Tuning a Minibinder Against DNA Polymerase III Subunit Chi

A tryptophan on one helix of the target offers a broad aromatic surface, flanked by acidic side chains and by loops carrying phenylalanine and proline. The target is DNA polymerase III subunit chi from Acidobacteriota, and an 83-residue minibinder faces this site with its second and third helices and the loop between them. All structures here are models, so every effect on binding is a prediction rather than a measurement.

Target sequence: MARLELHPLPGAKRAAEVADLAARLHGERRRVVIWVSDEGRARILDDFLWTSDKLAFLPHAVWAEGVDVADEPVVLVSRPANPNRADVLLVGDGLPPLDWAASFAEVHDLVAPGEAGEERRAHWQQLTSSGADAEPTR

Starting binder: DRELEAAFRSGNRFEVGVLIFAQVLEDVKREYGITFDFTREELEQRKEFYRKMKQAETFEELLRLRAEFRRFLEEVREKQAAQ

Predicted starting complex, target first:
């Protein structure tokens, strides 16, 4: 059963907030899958993660068919997969399929306040409305 | 280095590599007070160091990569300072 954690996104710095959250989850020794909407977006986020100076060092890899990432603590995916056996899903970009997201123990997303975040809130509300047992964000 | 070598030999290769590279990165950033601004080519080299670290089969190889990574970061710093 997925626990849903919705974090405020106060500005337009989504990639920086995603990187910070990934680093915190890694510091808590969690294994993480980061959802991105396509391979191009995955490459952009990957480049950002390698260049962010706010992080000490975040080991991570981008998954593609035929790439062995089973021992990576953080993996970026653009298709529904859990190639590093993560228990945490972090939404990097876009909105992941609900059935797949529900397969993780925890799901983290960043949601803008007000109308800017309405689509994301509606997406996640479908998860709780479909009978999935997700804990609301506090 | 002796405790790290023991951990490496006991099967904790990946964690030892991450600790060593993270330490080098922090040491260079602290010593020079710098934020790295990698060019495209430098970014690809940064990623290649990560791949090589994961492939290291001996502790001696890992230490050689540590030294190379530090030199790489110092070269990046020198180029940024020349701008």
């Amino acid at each position: 059963m997925a626990r849903l954690e919705l974090h405020p996104l106060p500005g337009a710095k989504r990639a920086a907030e995603v990187a910070d959250l990934a680093a915190r989850l890694h510091g808590e020794r969690r294994r993480v899958v980061i959802w991105v909407s396509d391979e191009g977006r995955a490459r952009i986020l990957d480049d950002f993660l390698w260049t962010s100076d706010k992080l000490a060092f975040l080991p991570h890899a981008v998954w593609a068919e035929g790439v062995d990432v089973a021992d990576e603590p953080v993996v970026l995916v653009s298709r529904p997969a859990n190639p590093n056996r993560a228990d945490v899903l972090l939404v990097g970009d876009g909105l992941p399929p609900l059935d797949w997201a529900a397969s993780f123990a925890e799901v983290h997303d960043l949601v803008a306040p007000g109308e800017a975040g309405e689509e994301r809130r509606a997406h996640w509300q479908q998860l709780t409305s479909s009978g999935a047992d997700a804990e609301p964000t506090r | 280095d002796r405790e790290l070598e023991a951990a490496f030999r006991s099967g904790n290769r990946f964690e030892v590599g991450v600790l060593i590279f993270a330490q080098v990165l922090e040491d260079v950033k602290r010593e020079y007070g710098i934020t790295f601004d990698f060019t495209r080519e430098e970014l690809e080299q940064r990623k290649e160091f990560y791949r090589k670290m994961k492939q290291a089969e001996t502790f001696e190889e890992l230490l050689r990569l540590r030294a190379e990574f530090r030199r790489f970061l110092e070269e990046v710093r020198e180029k940024q300072a020349a701008q």

Each round edits the parent sequence, meaning the best binder so far. The first makes V18->I in helix 2, where the valine rests against target F57 and P59. Predicted binding is weaker. Isoleucine touches the same residues, so the contacts do not explain the loss, though its extra carbon may fit less comfortably.

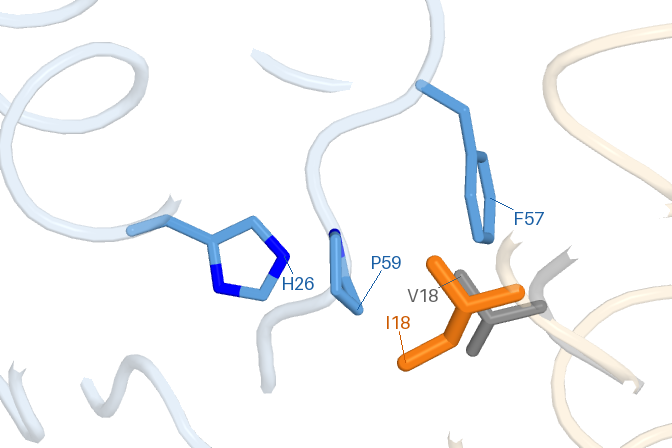
V18->I near target H26, F57 and P59, with the old side chain gray, the new one orange and target residues blue. In every panel, a dashed line is a polar contact in that particular model; the text counts only contacts that most of the models share.

Round two makes Y50->W in helix 3. The binder's tyrosine lies against target W50, F57, P59 and E72, and hydrogen bonds to E72. The edit is predicted to be severely damaging, and the variant has no reliable placement on the target. Tryptophan remains aromatic, but it changes the ring's shape and lacks the hydroxyl, either of which could matter.

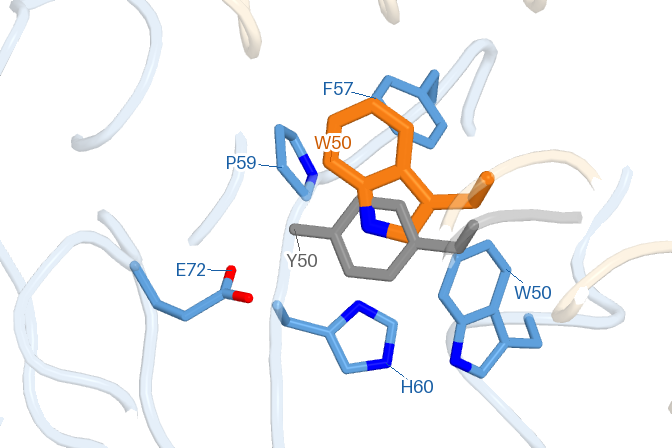
Binder Y50->W among target W50, F57, P59, H60 and E72.

Next comes K47->I in the same helix, replacing a lysine that forms salt bridges with target D46 and D47 and leans on target W50. The calculation strongly disfavors it. No convincing complex emerges, probably because isoleucine cannot reproduce the way lysine presents a charge to the aspartates.

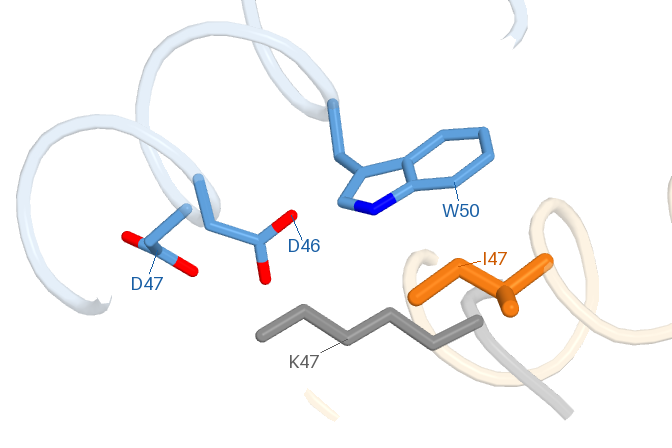
K47->I beside target D46, D47 and W50.

Farther along helix 3, K54->Y replaces a lysine that touches target E72 and forms a salt bridge with it. Predicted binding is much weaker, and the binder's position becomes uncertain. A neutral ring is presumably a poor substitute for a positive charge next to this acidic loop.

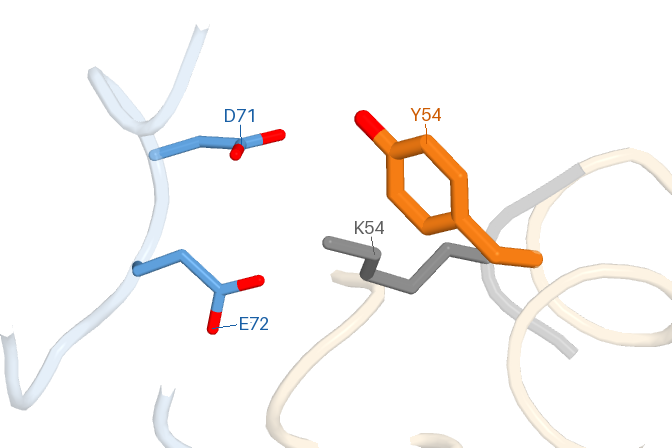
K54->Y overlaid on the parent's pose, with target D71 and E72.

Round five, K47->V, returns to the lysine that meets target D46, D47 and W50. The variant underperforms badly in silico and has no dependable binding mode. Like isoleucine, valine is uncharged and branched near the backbone, so it may cost helix stability as well as the salt bridges.

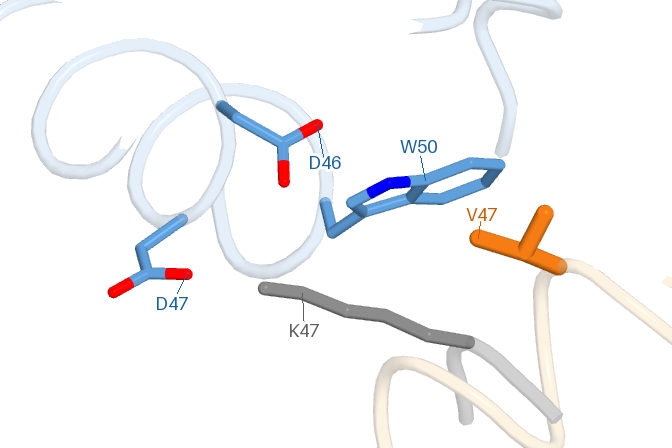
K47->V with target D46, D47 and W50.

In the binder's connecting loop, F36->L alters a residue that only grazes target T51. The edit is predicted to diminish binding sharply, leaving no well-defined complex. So faint a contact does not explain this; the phenylalanine may instead support the binder's own fold.

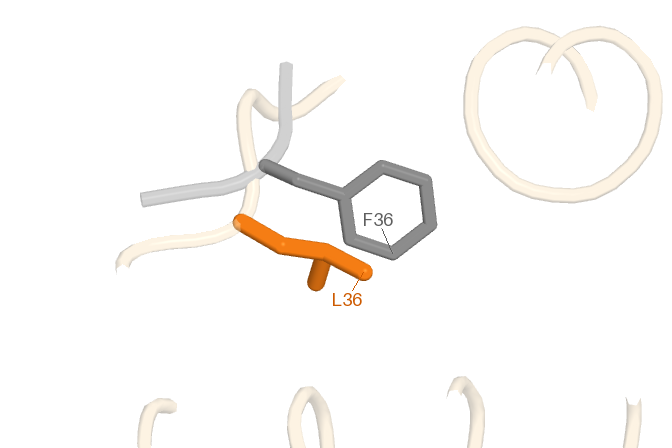
F36->L, with no target residue near enough to draw.

Round seven makes K47->R, exchanging one basic side chain for another against target D46, D47 and W50. It is predicted to be highly damaging, and the binder cannot be placed with confidence. Positive charge alone therefore seems insufficient. Taken with isoleucine and valine, arginine suggests that this spot needs lysine's particular reach and compact charged tip.

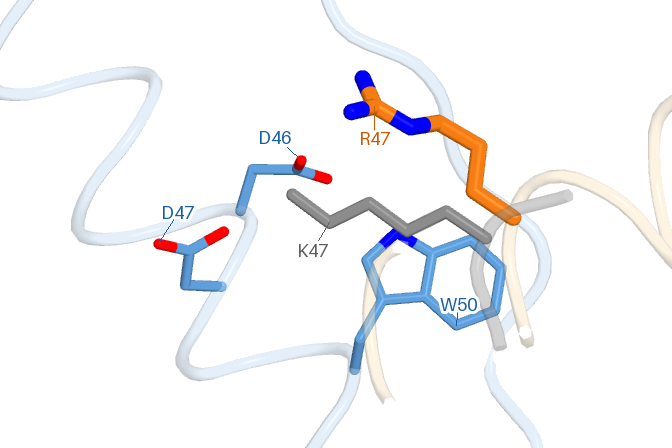
K47->R overlaid on the parent's pose, with target D46, D47 and W50.

K54->F revisits the lysine paired with target E72. It is heavily disfavored by the calculation, which finds no trustworthy arrangement of the two proteins. Phenylalanine and tyrosine both remove the salt bridge, a likely shared cause, although their bulk could also contribute.

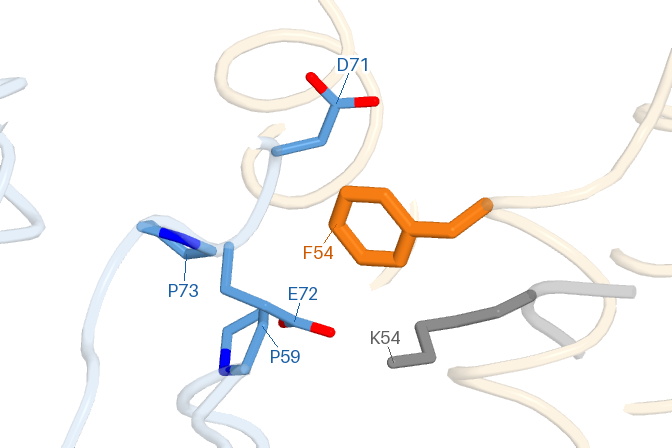
K54->F near target P59, D71, E72 and P73.

Round nine makes I20->A at a helix 2 position with no consistent target contact. Predicted binding is far weaker, and no clear pose remains. The interface offers no explanation, but trimming a large hydrophobic side chain could leave a cavity within the binder.

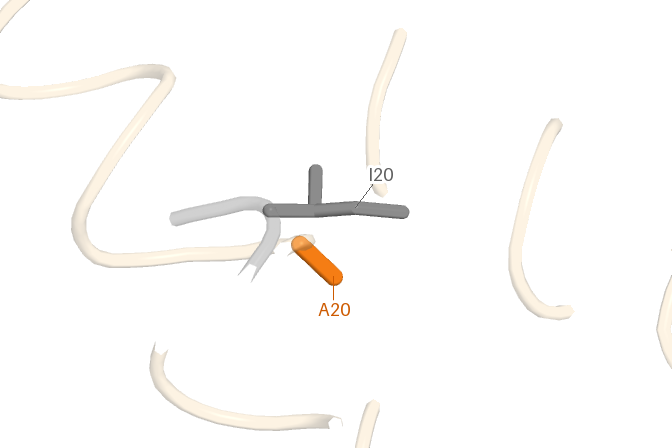
I20->A, with no target residue within drawing range.

Nearby, A22->M lengthens a small side chain that sits against target F57. The variant greatly underperforms in silico, and its docking is unresolved. Alanine may let helix 2 approach the target's ring more closely than methionine allows.

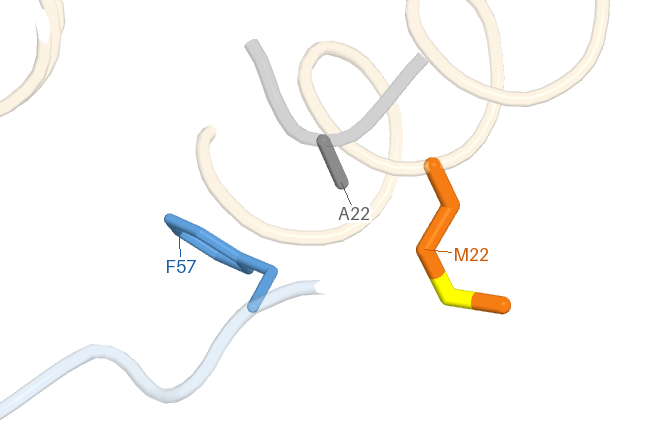
A22->M next to target F57.

E26->H changes a helix 2 glutamate that touches target A56. This edit is predicted to diminish binding. Histidine makes no lasting contact with the target, so losing the touch on A56 is a plausible cause.

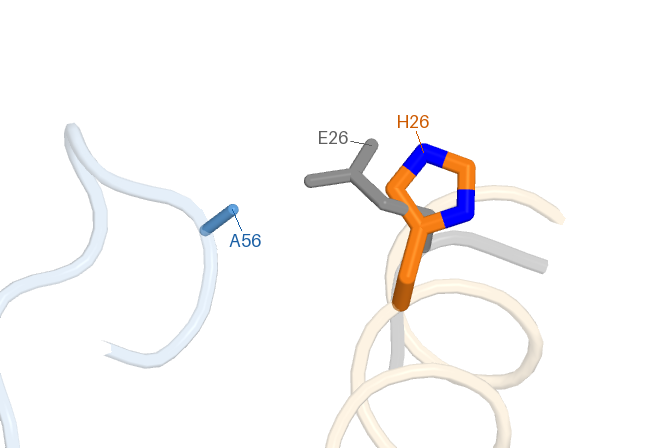
E26->H with target A56.

Round twelve, F14->W, enlarges a helix 2 ring that lies on target P59 and P73. The calculation disfavors it. Tryptophan keeps P59 but meets E72 in place of P73. Prolines make good partners for aromatic faces, and phenylalanine may fit this pair better.

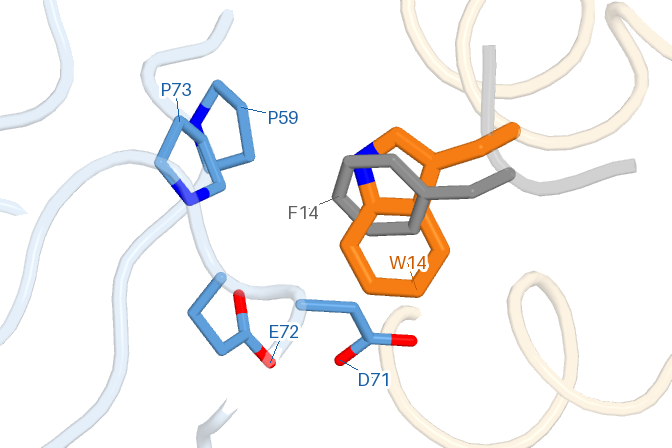
F14->W beside target P59, D71, E72 and P73.

Y50->S shrinks the binder tyrosine that spans target W50, F57 and P59 and hydrogen bonds to E72. Predicted binding is drastically weaker, with no credible bound arrangement. Serine has a hydroxyl but no ring, while tryptophan has rings but no hydroxyl, which suggests that tyrosine's combination of shape and hydrogen bonding matters.

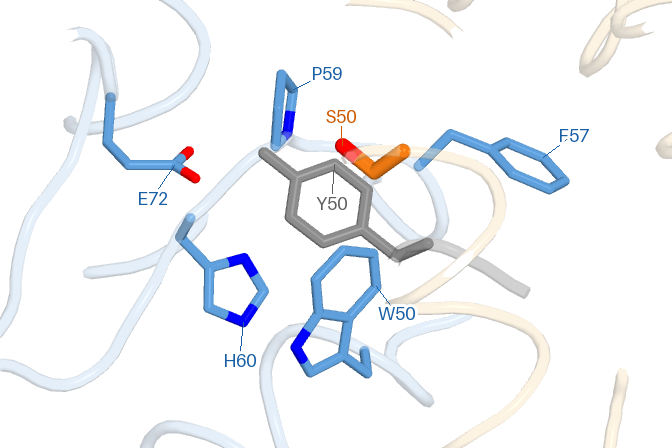
Binder Y50->S among target W50, F57, P59, H60 and E72.

The parent sequence is still the starting binder when round fourteen makes R46->L, at a helix 3 arginine resting on target W50. The edit is predicted to boost binding greatly and is carried forward. Leucine also rests on W50, and the interface shifts around it. Binder F21 gains contact with target W50, and binder F14 with target D71 and E72. Meanwhile, binder V18 leaves target F57, binder E26 leaves target A56, and binder K29 loses its hydrogen bond to the backbone of target D53. A compact, branched hydrophobic side chain probably suits the tryptophan better than a long, flexible one, and may let the helices settle differently.

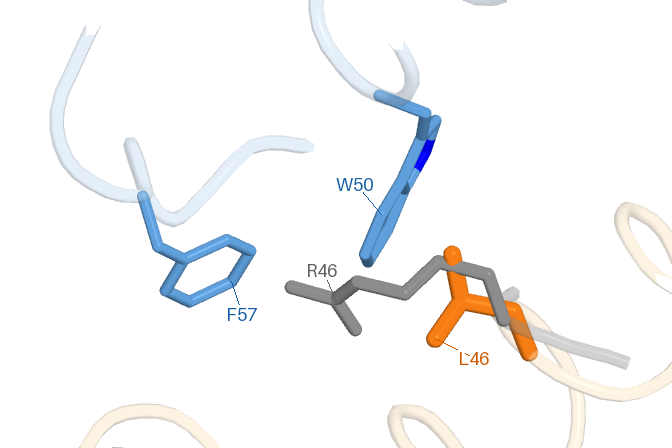
R46->L with target W50 and F57.

On this new parent sequence, F38->W changes a loop residue that has no steady hold on the target. The edit is predicted to be advantageous and is also kept. The new tryptophan touches target T51, so its larger ring system likely spans a gap that phenylalanine leaves open.

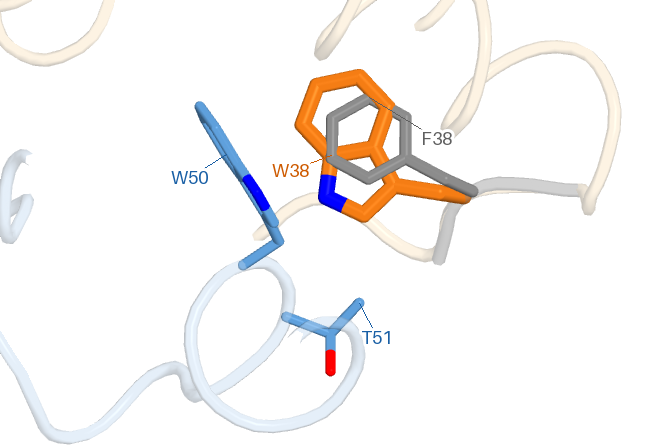
F38->W near target W50 and T51.

Round sixteen makes L46->M, replacing the leucine now lying against target W50. The variant underperforms the parent sequence in silico, so leucine stays. Methionine also touches W50, and the contacts alone do not distinguish them. Its more flexible, unbranched chain may cover the ring less snugly.

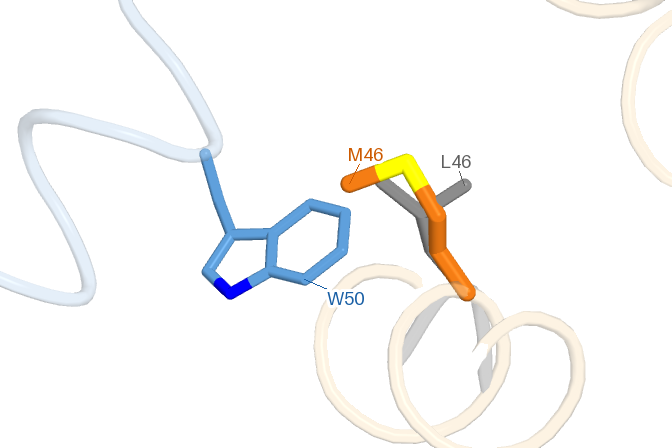
L46->M beside target W50.

One helical turn away, L43->M changes a leucine nestled against target D47, W50 and T51. Predicted binding is much weaker, and the edit is dropped. Methionine retains D47 and T51 but loses W50. Binder E44 also ceases to sit near the like-charged target D47, yet any relief appears too small to offset the lost packing on the tryptophan.

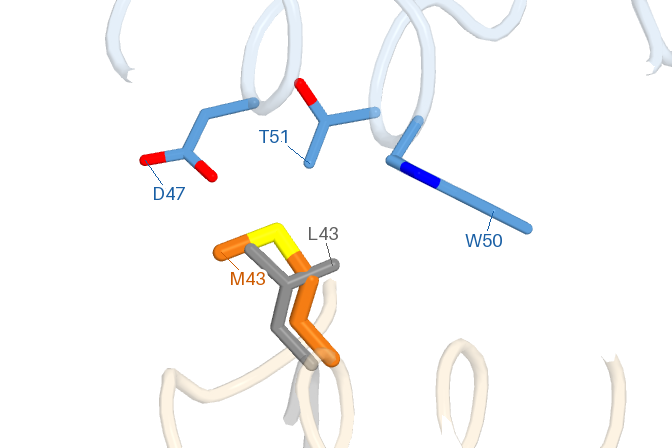
L43->M with target D47, W50 and T51.

The best design overall is R46->L/F38->W. Its interface is modeled with confidence, and its predicted binding is far stronger than that of the starting binder.

Final binder: DRELEAAFRSGNRFEVGVLIFAQVLEDVKREYGITFDWTREELEQLKEFYRKMKQAETFEELLRLRAEFRRFLEEVREKQAAQ

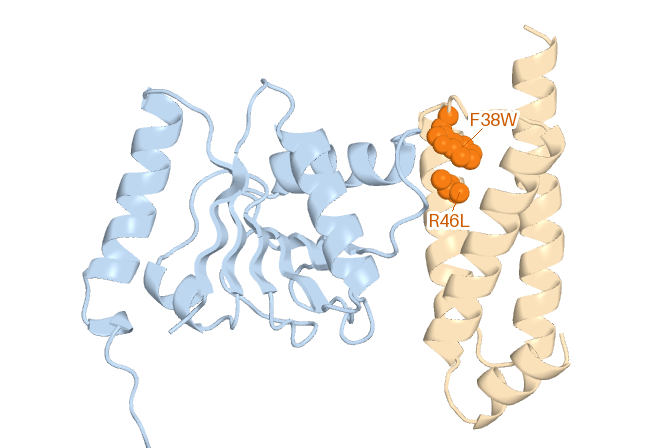
The whole final complex, with the target pale blue, the binder pale orange and the side chains from R46->L/F38->W as orange spheres.

Against this target, the predictions favor surrounding target W50 with closely fitting hydrophobic groups: leucines at binder positions 43 and 46, accompanied by binder F21, with a tryptophan at position 38 reaching target T51. They favor tyrosine at binder position 50, linking the hydrophobic patch to target E72, and lysines at 47 and 54, paired respectively with the target's D46 and D47 and with its E72.

Along helix 2, the predictions prefer binder F14, V18 and A22 to the larger replacements tried, and they favor keeping binder I20 and F36 despite little or no target contact. The changes to avoid, by these calculations, are trading the salt-bridging lysines for hydrophobic residues, giving up packing on target W50, and assuming that similar side chains are interchangeable, whether arginine for lysine or methionine for leucine.